Editing a minibinder against an ABM domain protein

A glycine set in a helix, between an arginine and a leucine, is the most distinctive residue of this binding site. Having no side chain, it lets a partner come right up to the helix backbone. The target is an ABM domain-containing protein from Micromonosporaceae, and the sequence shown may be just one domain of it. The binder is a 63-residue minibinder. All structures and outcomes here come from a structure prediction model, and real binding may differ.

Target sequence: MARRAATATGPGAPRPQPQRAVLTEPARREYSPPYVHSHPGTPPPRAGVTQFATPFLPGRPADPEASTAPPLGILAGMVLEVGLIDVTTGSEDDFATAYRTARELLTDTPGCRSVRMTRGVESPSRFVLLVEWDSVEAHEKNFRASDRFARWRGLIGPYFAQPPRVEHFTDLA

Starting binder: MEREFKMITLMKYKMEGEERYTVVAEDEDGNVYDKRVSKEEAAYYKSLPAVTYMDDTDGFGQI

The predicted pose of the binder on its target:
């Protein structure tokens, strides 16, 4: 039996906001959760990467140096992704909560070095996402061309007041 | 079985030159679920008032 979900017909805001929903099983059991924080499209835990899959024994430190530094003569061109996100007025706290749920989709992506989300002081509905990548290719191939991107956009996208602007920058020499 | 989600989004997007649909949902405990769905299943989700539909075939991925 389908239920009417509570719709946030926003007082004062015409743009729809994400709504809580109750789904019944009658039509689709496929969206019953086979994935609890387990993402088949995310990089799988490796047998040698124990920080996420197995507890560490106290006497053996995790090996944070499993990957080698980039070769000399090629700086891994760190690029900064800057995402300007305008959030629908009134949904900023819900957006922040959704981001906190979703941020591991970025931090778990190969080639992602760091993730920060910031909120405007002068414009509290404006957020800036700052992600350091090994390269634009790492962002595009490992995140945007993956199922984790669909999950990311599905979690945070409902709060966008308009399409975000995303560009990449390098440090000045 | 009835399950309560605080958010359900149907995503239409383009990957490897083809249109795809994925449903993404978050429950009250913060667990995230996703499932790729057919165009026919997507039509069902689009009919539900509680589901946010997003067409991202021309959006964010244009960079």
């Amino acid at each position: 039996m389908a239920r009417r979900a509570a719709t946030a017909t926003g007082p004062g805001a015409p743009r729809p906001q994400p709504q809580r929903a109750v789904l019944t099983e009658p039509a689709r059991r496929e969206y019953s959760p086979p994935y609890v924080h387990s993402h088949p499209g995310t990089p799988p835990p490796r047998a040698g990467v124990t920080q996420f899959a197995t507890p560490f024994l106290p006497g053996r430190p995790a090996d944070p140096e499993a990957s080698t530094a980039p070769p000399l003569g090629i700086l891994a061109g760190m690029v900064l992704e800057v995402g300007l996100i305008d959030v629908t007025t009134g949904s900023e706290d819900d957006f922040a909560t959704a981001y906190r749920t979703a941020r591991e989709l970025l931090t778990d992506t190969p080639g992602c070095r760091s993730v920060r989300m910031t909120r405007g002081v002068e414009s509290p509905s404006r957020f800036v996402l700052l992600v350091e990548w090994d390269s634009v290719e790492a962002h595009e191939k490992n995140f945007r061309a993956s199922d984790r991107f669909a999950r990311w956009r599905g979690l945070i996208g409902p709060y966008f007041a308009q399409p975000p602007r995303v560009e990449h920058f390098t440090d000045l020499a | 079985m009835e399950r309560e989600f605080k958010m359900i989004t149907l995503m239409k997007y383009k990957m490897e030159g083809e249109e795809r649909y994925t449903v993404v949902a978050e429950d009250e405990d913060g667990n995230v679920y996703d499932k790729r769905v057919s165009k026919e299943e997507a039509a069902y989700y689009k009919s539900l008032p509680a589901v946010t539909y997003m067409d991202d075939t021309d959006g964010f991925g244009q960079i």

The glycine is the target's G154. The binder's first strand runs over it, with T9 hydrogen bonding to its backbone and M11 packing against it, while V24 reaches it from the second strand. Nearby, the binder's D34 and D56 form salt bridges with the target's R151 and R153. Near the binder's N terminus, R3 and F5 make backbone hydrogen bonds with the target's L23 and A21. Each variant is compared with the parent, meaning the best design so far, and edits carry forward only when a variant becomes the new parent.

R3Q, in the binder's first strand, leaves predicted binding about the same. The arginine has a backbone hydrogen bond with the target's L23, whereas the glutamine only grazes A21, V22 and L23 as the binder shifts. Any side chain but proline's leaves the same backbone groups available, so the bond probably goes because of that movement. The parent stays.

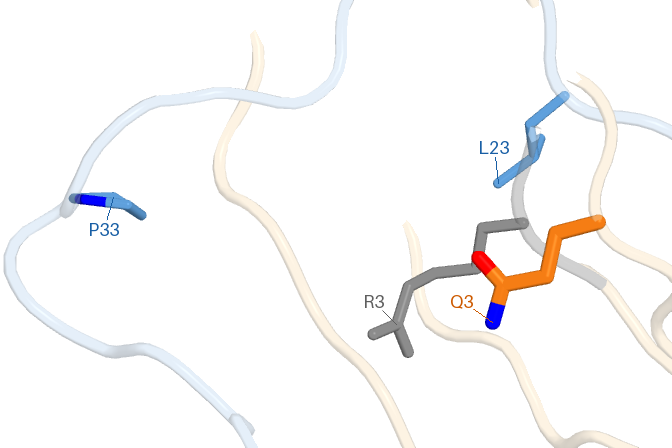
R3Q near the target's L23 and P33, with the old side chain in gray, the new one in orange and target residues in blue. Each close-up shows one of several predicted models, with close polar atoms joined by dashes; the text goes by what most predictions agree on, which may be fewer bonds.

Q62L, in the binder's C-terminal tail, also makes no real difference to the modelled interface. The glutamine hardly reaches the target's R144. In a shifted pose, the leucine packs against R144 and F149 and forms a backbone hydrogen bond to R144. These added contacts bring no predicted gain, and the edit is not kept.

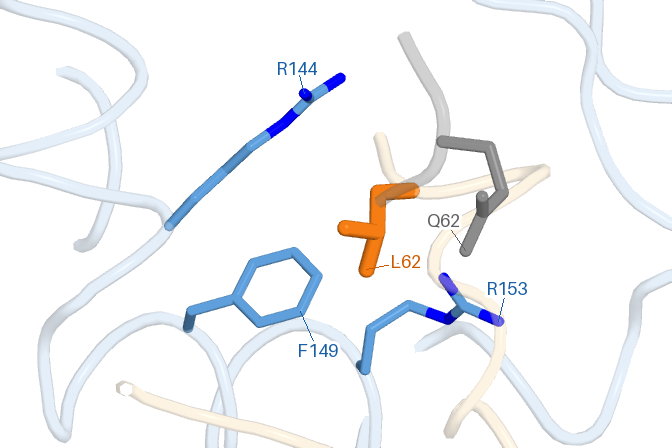
Q62L with the target's R144, F149 and R153, the old binder overlaid on the new pose.

With E2T, at the start of the first strand, the prediction holds level. Both glutamate and threonine rest on the target's V22, although the pose moves. This contact seems to need neither a negative charge nor a long side chain. The parent is unchanged.

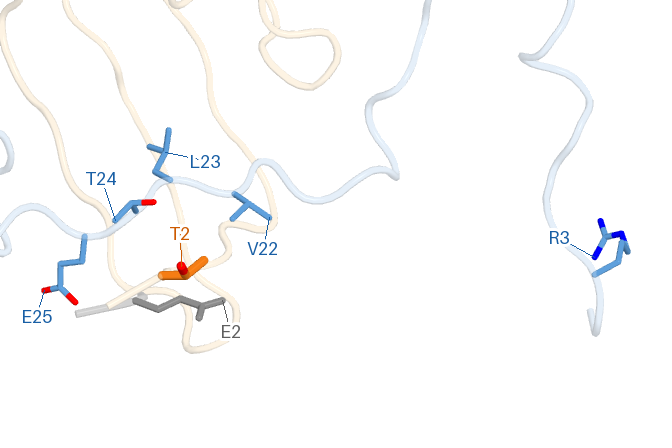
E2T beside the target's V22, L23, T24 and E25.

The pair E41Y and I63L gives neither a predicted gain nor a loss. In the binder's helix, E41 lies near a like charge, the target's E30, and tyrosine replaces that pairing with packing on P26, R28 and E30. At the end of the tail, isoleucine touches the target's V166, while leucine also reaches I85, L129 and P164. Both changes look chemically favorable, so the contacts do not explain the flat result. Neither is kept.

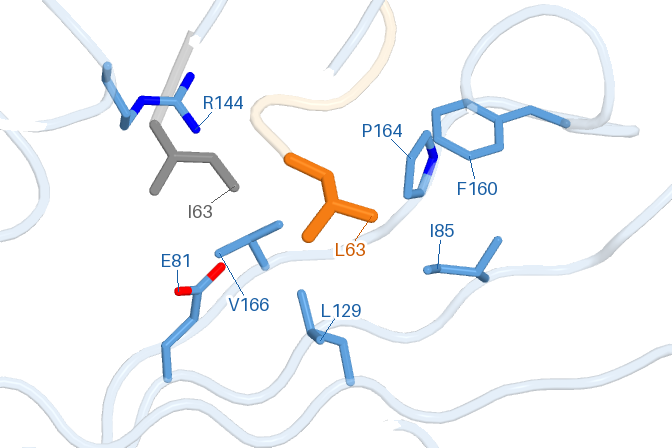
I63L among the target's I85, L129, P164 and V166, the old binder overlaid on the new pose.

E41W alone is predicted to bind about as well as the parent. Tryptophan removes the like-charge pairing and packs on the target's P33, but the binder shifts and its K35 loses contact with the target's E30. Taken with the tyrosine variant, this suggests that the repulsion at position 41 is no major obstacle. The glutamate stays.

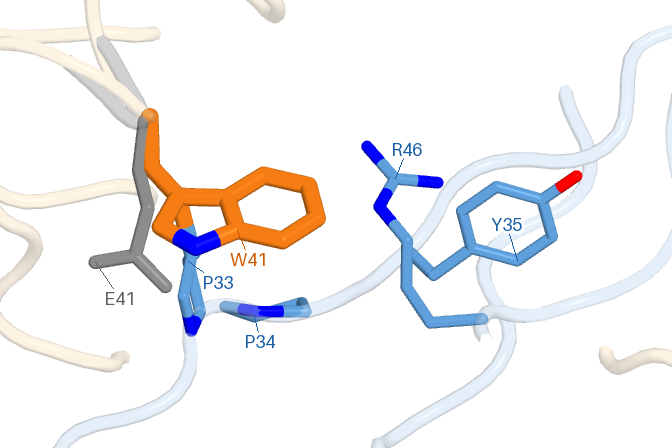
E41W near the target's P33, P34 and Y35, the old binder overlaid on the new pose.

Combining V24I and D56R causes a large predicted loss. The model cannot place this variant reliably, so its new contacts are unknown. In the parent, V24 packs on the target's R151, G154 and L155, where a larger side chain might not fit. D56 pairs with the target's R153, and arginine would turn that attraction into repulsion. Either edit could be responsible, and both are dropped.

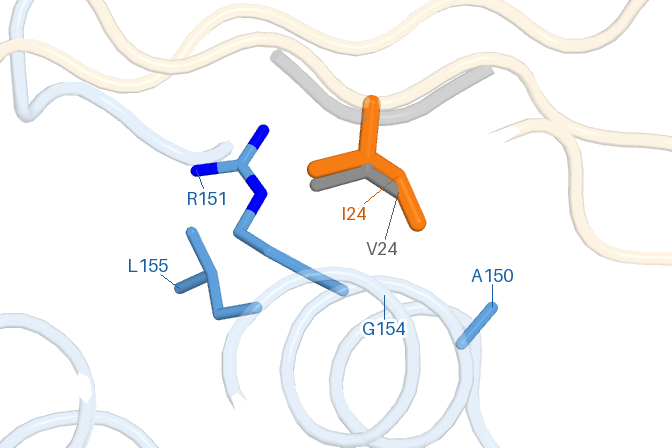
V24I by the target's R151, G154 and L155, the variant overlaid on the earlier design's pose.

M7L, in the first strand, improves the modelled interface. Methionine packs on the target's L155, and leucine covers both L155 and P158. A branched, less flexible hydrocarbon plausibly suits this nonpolar stretch of helix. The pose also adjusts, so that the binder's Y13 gains a hydrogen bond to the target's D147 while its K35 leaves the target's E30. This variant becomes the parent.

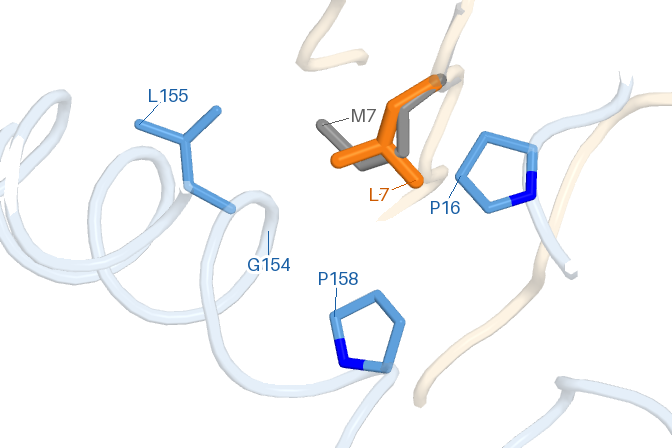
M7L against the target's G154, L155 and P158, the old binder overlaid on the new pose.

E26L, in the second strand, brings a predicted gain. The glutamate hydrogen bonds to the target's T101 in the starting design, but in the current parent it only brushes T101 and L155. Leucine packs on T101 in a shifted pose. A charge with no good partner is costly to bury, so a nonpolar side chain probably fits better between the two proteins here. The new parent carries M7L and E26L.

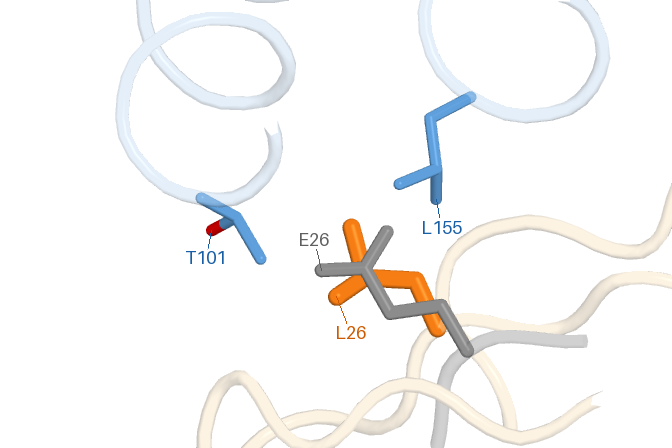
E26L beside the target's T101 and L155.

After M15S, farther along the first strand, predicted binding is essentially unchanged. Methionine packs on the target's S146 and D147, while the short serine makes only glancing contact with these and A145. The binder shifts and its Y13 now packs on D147, which may compensate. The edit is set aside.

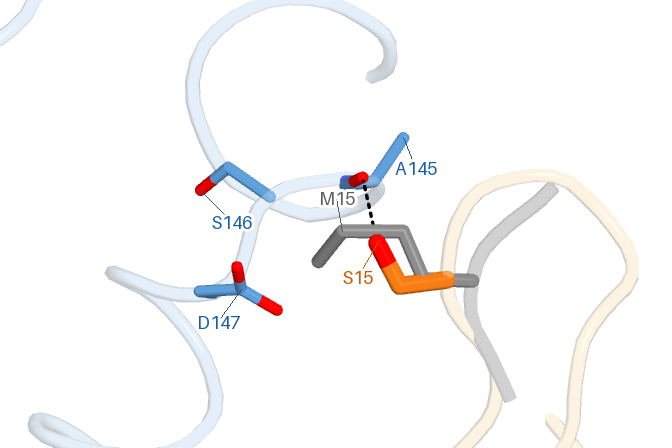
M15S near the target's A145, S146 and D147, the old binder overlaid on the new pose.

With V24T and A50N together, the modelled interface deteriorates. Threonine keeps valine's packing on the target's G154 and L155 but loses R151, and the binder's M11 slides from G154 to A150. In a binder loop, A50 lightly touches the target's Q19 and A21, whereas asparagine finds no stable partner. A hydroxyl group may sit poorly on the nonpolar surface under position 24, though the two edits cannot be separated. The parent stands.

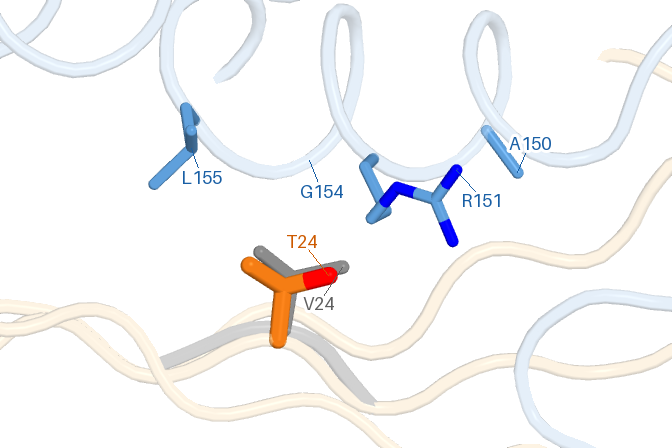
V24T over the target's R151, G154 and L155, the old binder overlaid on the new pose.

The variant with L26W and K35N is predicted to bind much worse. Tryptophan leaves leucine's place on the target's T101 and spreads over T97, A98, L155 and Y159. In the third strand, asparagine gives up the lysine's packing on the target's A27. The binder moves, and its K6 gains a salt bridge with the target's D94 while its L7 trades L155 for Y159. Its M11 and T52 also come off G154 and P158. The bulky ring may be levering the binder away from the glycine's helix, but K35N could contribute too. Both edits are discarded.

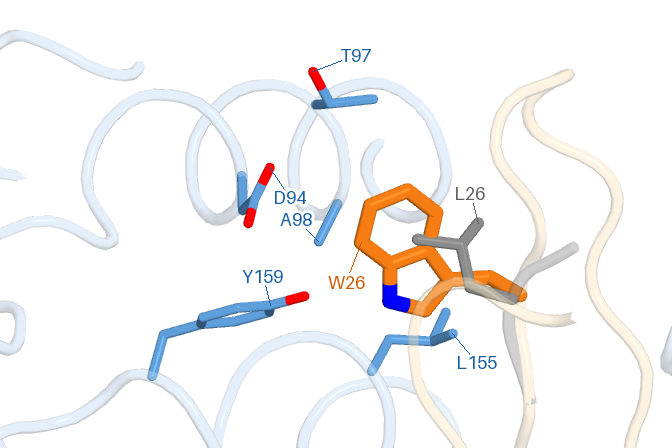
L26W among the target's T97, A98, L155 and Y159, the old binder overlaid on the new pose.

M15I paired with Q62L yields a predicted gain. Isoleucine keeps methionine's packing on the target's S146 and D147 and adds A145, and its branching near the backbone suits a strand. L62 again makes a backbone hydrogen bond to the target's R144, and in the adjusted pose the binder's Y13 packs on D147. Q62L alone was neutral, which hints at M15I, but that was on an earlier parent and the edits may work together. Both enter the parent.

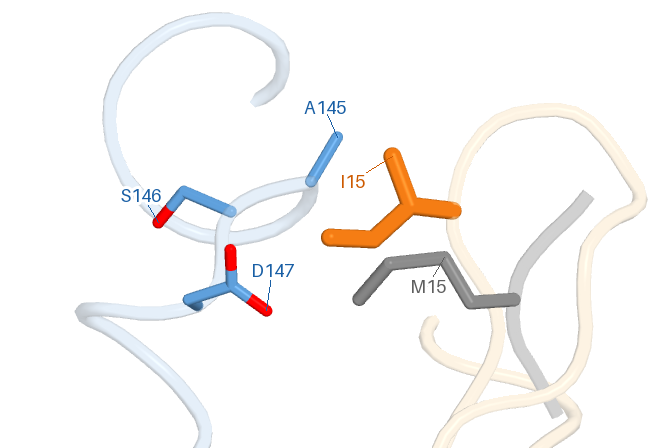
M15I against the target's A145, S146 and D147.

When K6Q and I63V are made together, the binder is predicted to bind better. The lysine in the first strand only skims the target. Glutamine, whose amide can both donate and accept hydrogen bonds, bonds to the target's Y159 and the backbone of D94, and packs on its R20 and D94. At the tail, isoleucine lies in a largely nonpolar patch of the target including I85, L129, F160, P164 and V166, which valine scarcely touches.

As the pose shifts, the binder's R3 gains a salt bridge with the target's E25, and its L7 and E28 pack on the target's P18 and R20, while its Y45 leaves L23. The contacts point toward K6Q, but no variant tests it alone. Both edits are carried forward.

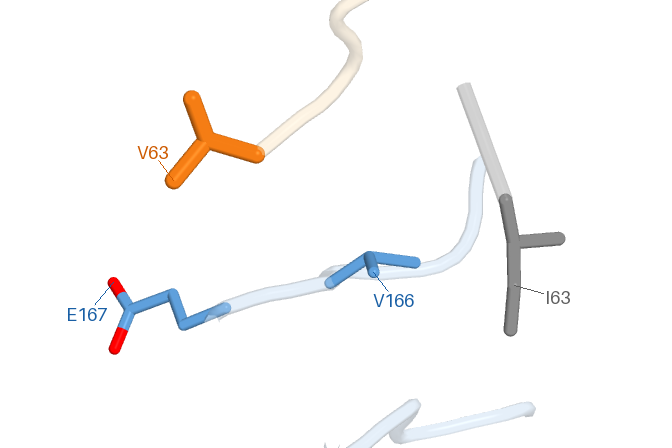
I63V near the target's V166 and E167, the old binder overlaid on the new pose.

I15R produces a large predicted loss. Isoleucine packs on the target's A145 and S146, whereas arginine barely meets them and forms no salt bridge with the neighboring D147. The binder's I8, M11 and V32 pick up contacts in the shifted pose, but its Q6 loses the hydrogen bonds to D94 and Y159. Serine was tolerated here with equally little contact, so the likelier problem is that a long, charged side chain upsets the wider pose. Isoleucine stays.

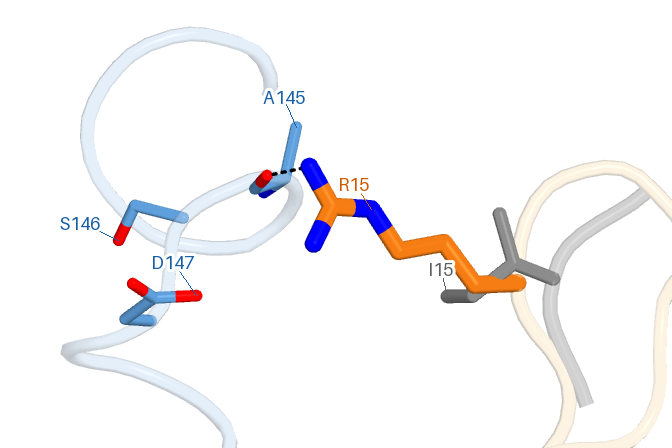
I15R by the target's A145, S146 and D147, the old binder overlaid on the new pose.

With E2H and G61E, the modelled interface deteriorates sharply. Histidine packs on the target's V22 just as glutamate does, and position 61 in the tail only grazes R144 before and after. These local contacts do not account for the result. The binder shifts, however, losing the salt bridge from its R3 to the target's E25 and the packing of its E28 on the target's R20. Either edit may drive that movement, and neither is kept.

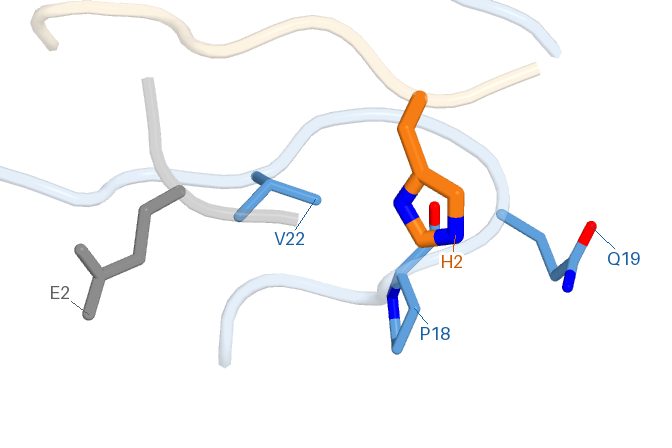
E2H near the target's P18, Q19 and V22, the old binder overlaid on the new pose.

I15V together with E41V leaves the prediction where it was. The shorter valine at position 15 keeps the target's S146 but loses A145, and position 41 has no lasting target contact with either side chain. In the shifted pose, the binder's G61 gains a backbone hydrogen bond to the target's R153 and its V63 packs on I85, perhaps offsetting the lost contact. The parent is retained.

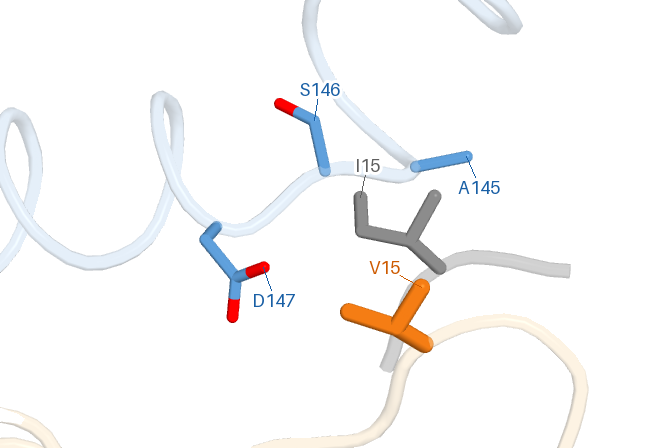
I15V beside the target's A145, S146 and D147.

The best design overall is therefore the parent carrying K6Q, M7L, M15I, E26L, Q62L and I63V. It is predicted to bind far better than the starting design, and the model is confident in its interface.

Final binder: MEREFQLITLMKYKIEGEERYTVVALDEDGNVYDKRVSKEEAAYYKSLPAVTYMDDTDGFGLV

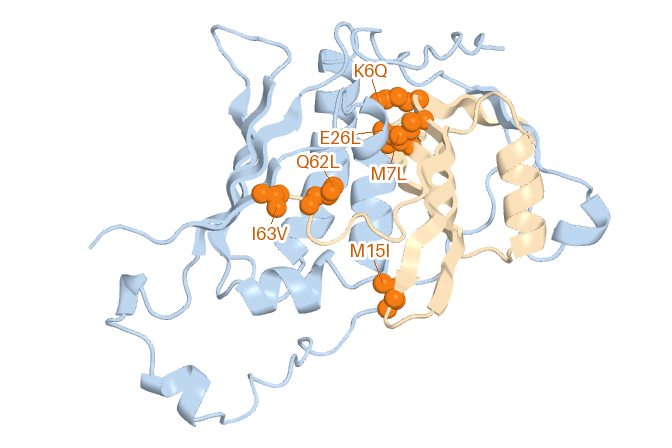
The whole final complex, with the target in pale blue, the binder in pale orange and the side chains that differ from the start as orange spheres.

Against this target, the predictions favor a binder that lies close over G154, L155 and P158. The binder's T9 bonds to the glycine's backbone, with M11, V24, V32, T52 and M54 packed along the same helix. The clearest gains come from leucine at binder position 7, against L155 and P158, and at position 26, against T101. With less certain credit, the predictions also favor an amide at position 6 for the target's D94 and Y159, and a compact uncharged residue such as isoleucine at position 15.

Polar contacts frame this core. The binder's R3 and F5 pair with the target's strand, its D34 and D56 meet the target's R151 and R153, and its Y13 and R20 meet the target's D147. Extra contacts at position 41 or in the tail bring no predicted gain by themselves. The predictions argue against arginine at position 15. They also advise caution with a larger or polar residue at 24, a bulky ring at 26, charge reversal at 56, and the combination of E2H and G61E, although each of these edits was tested only alongside another.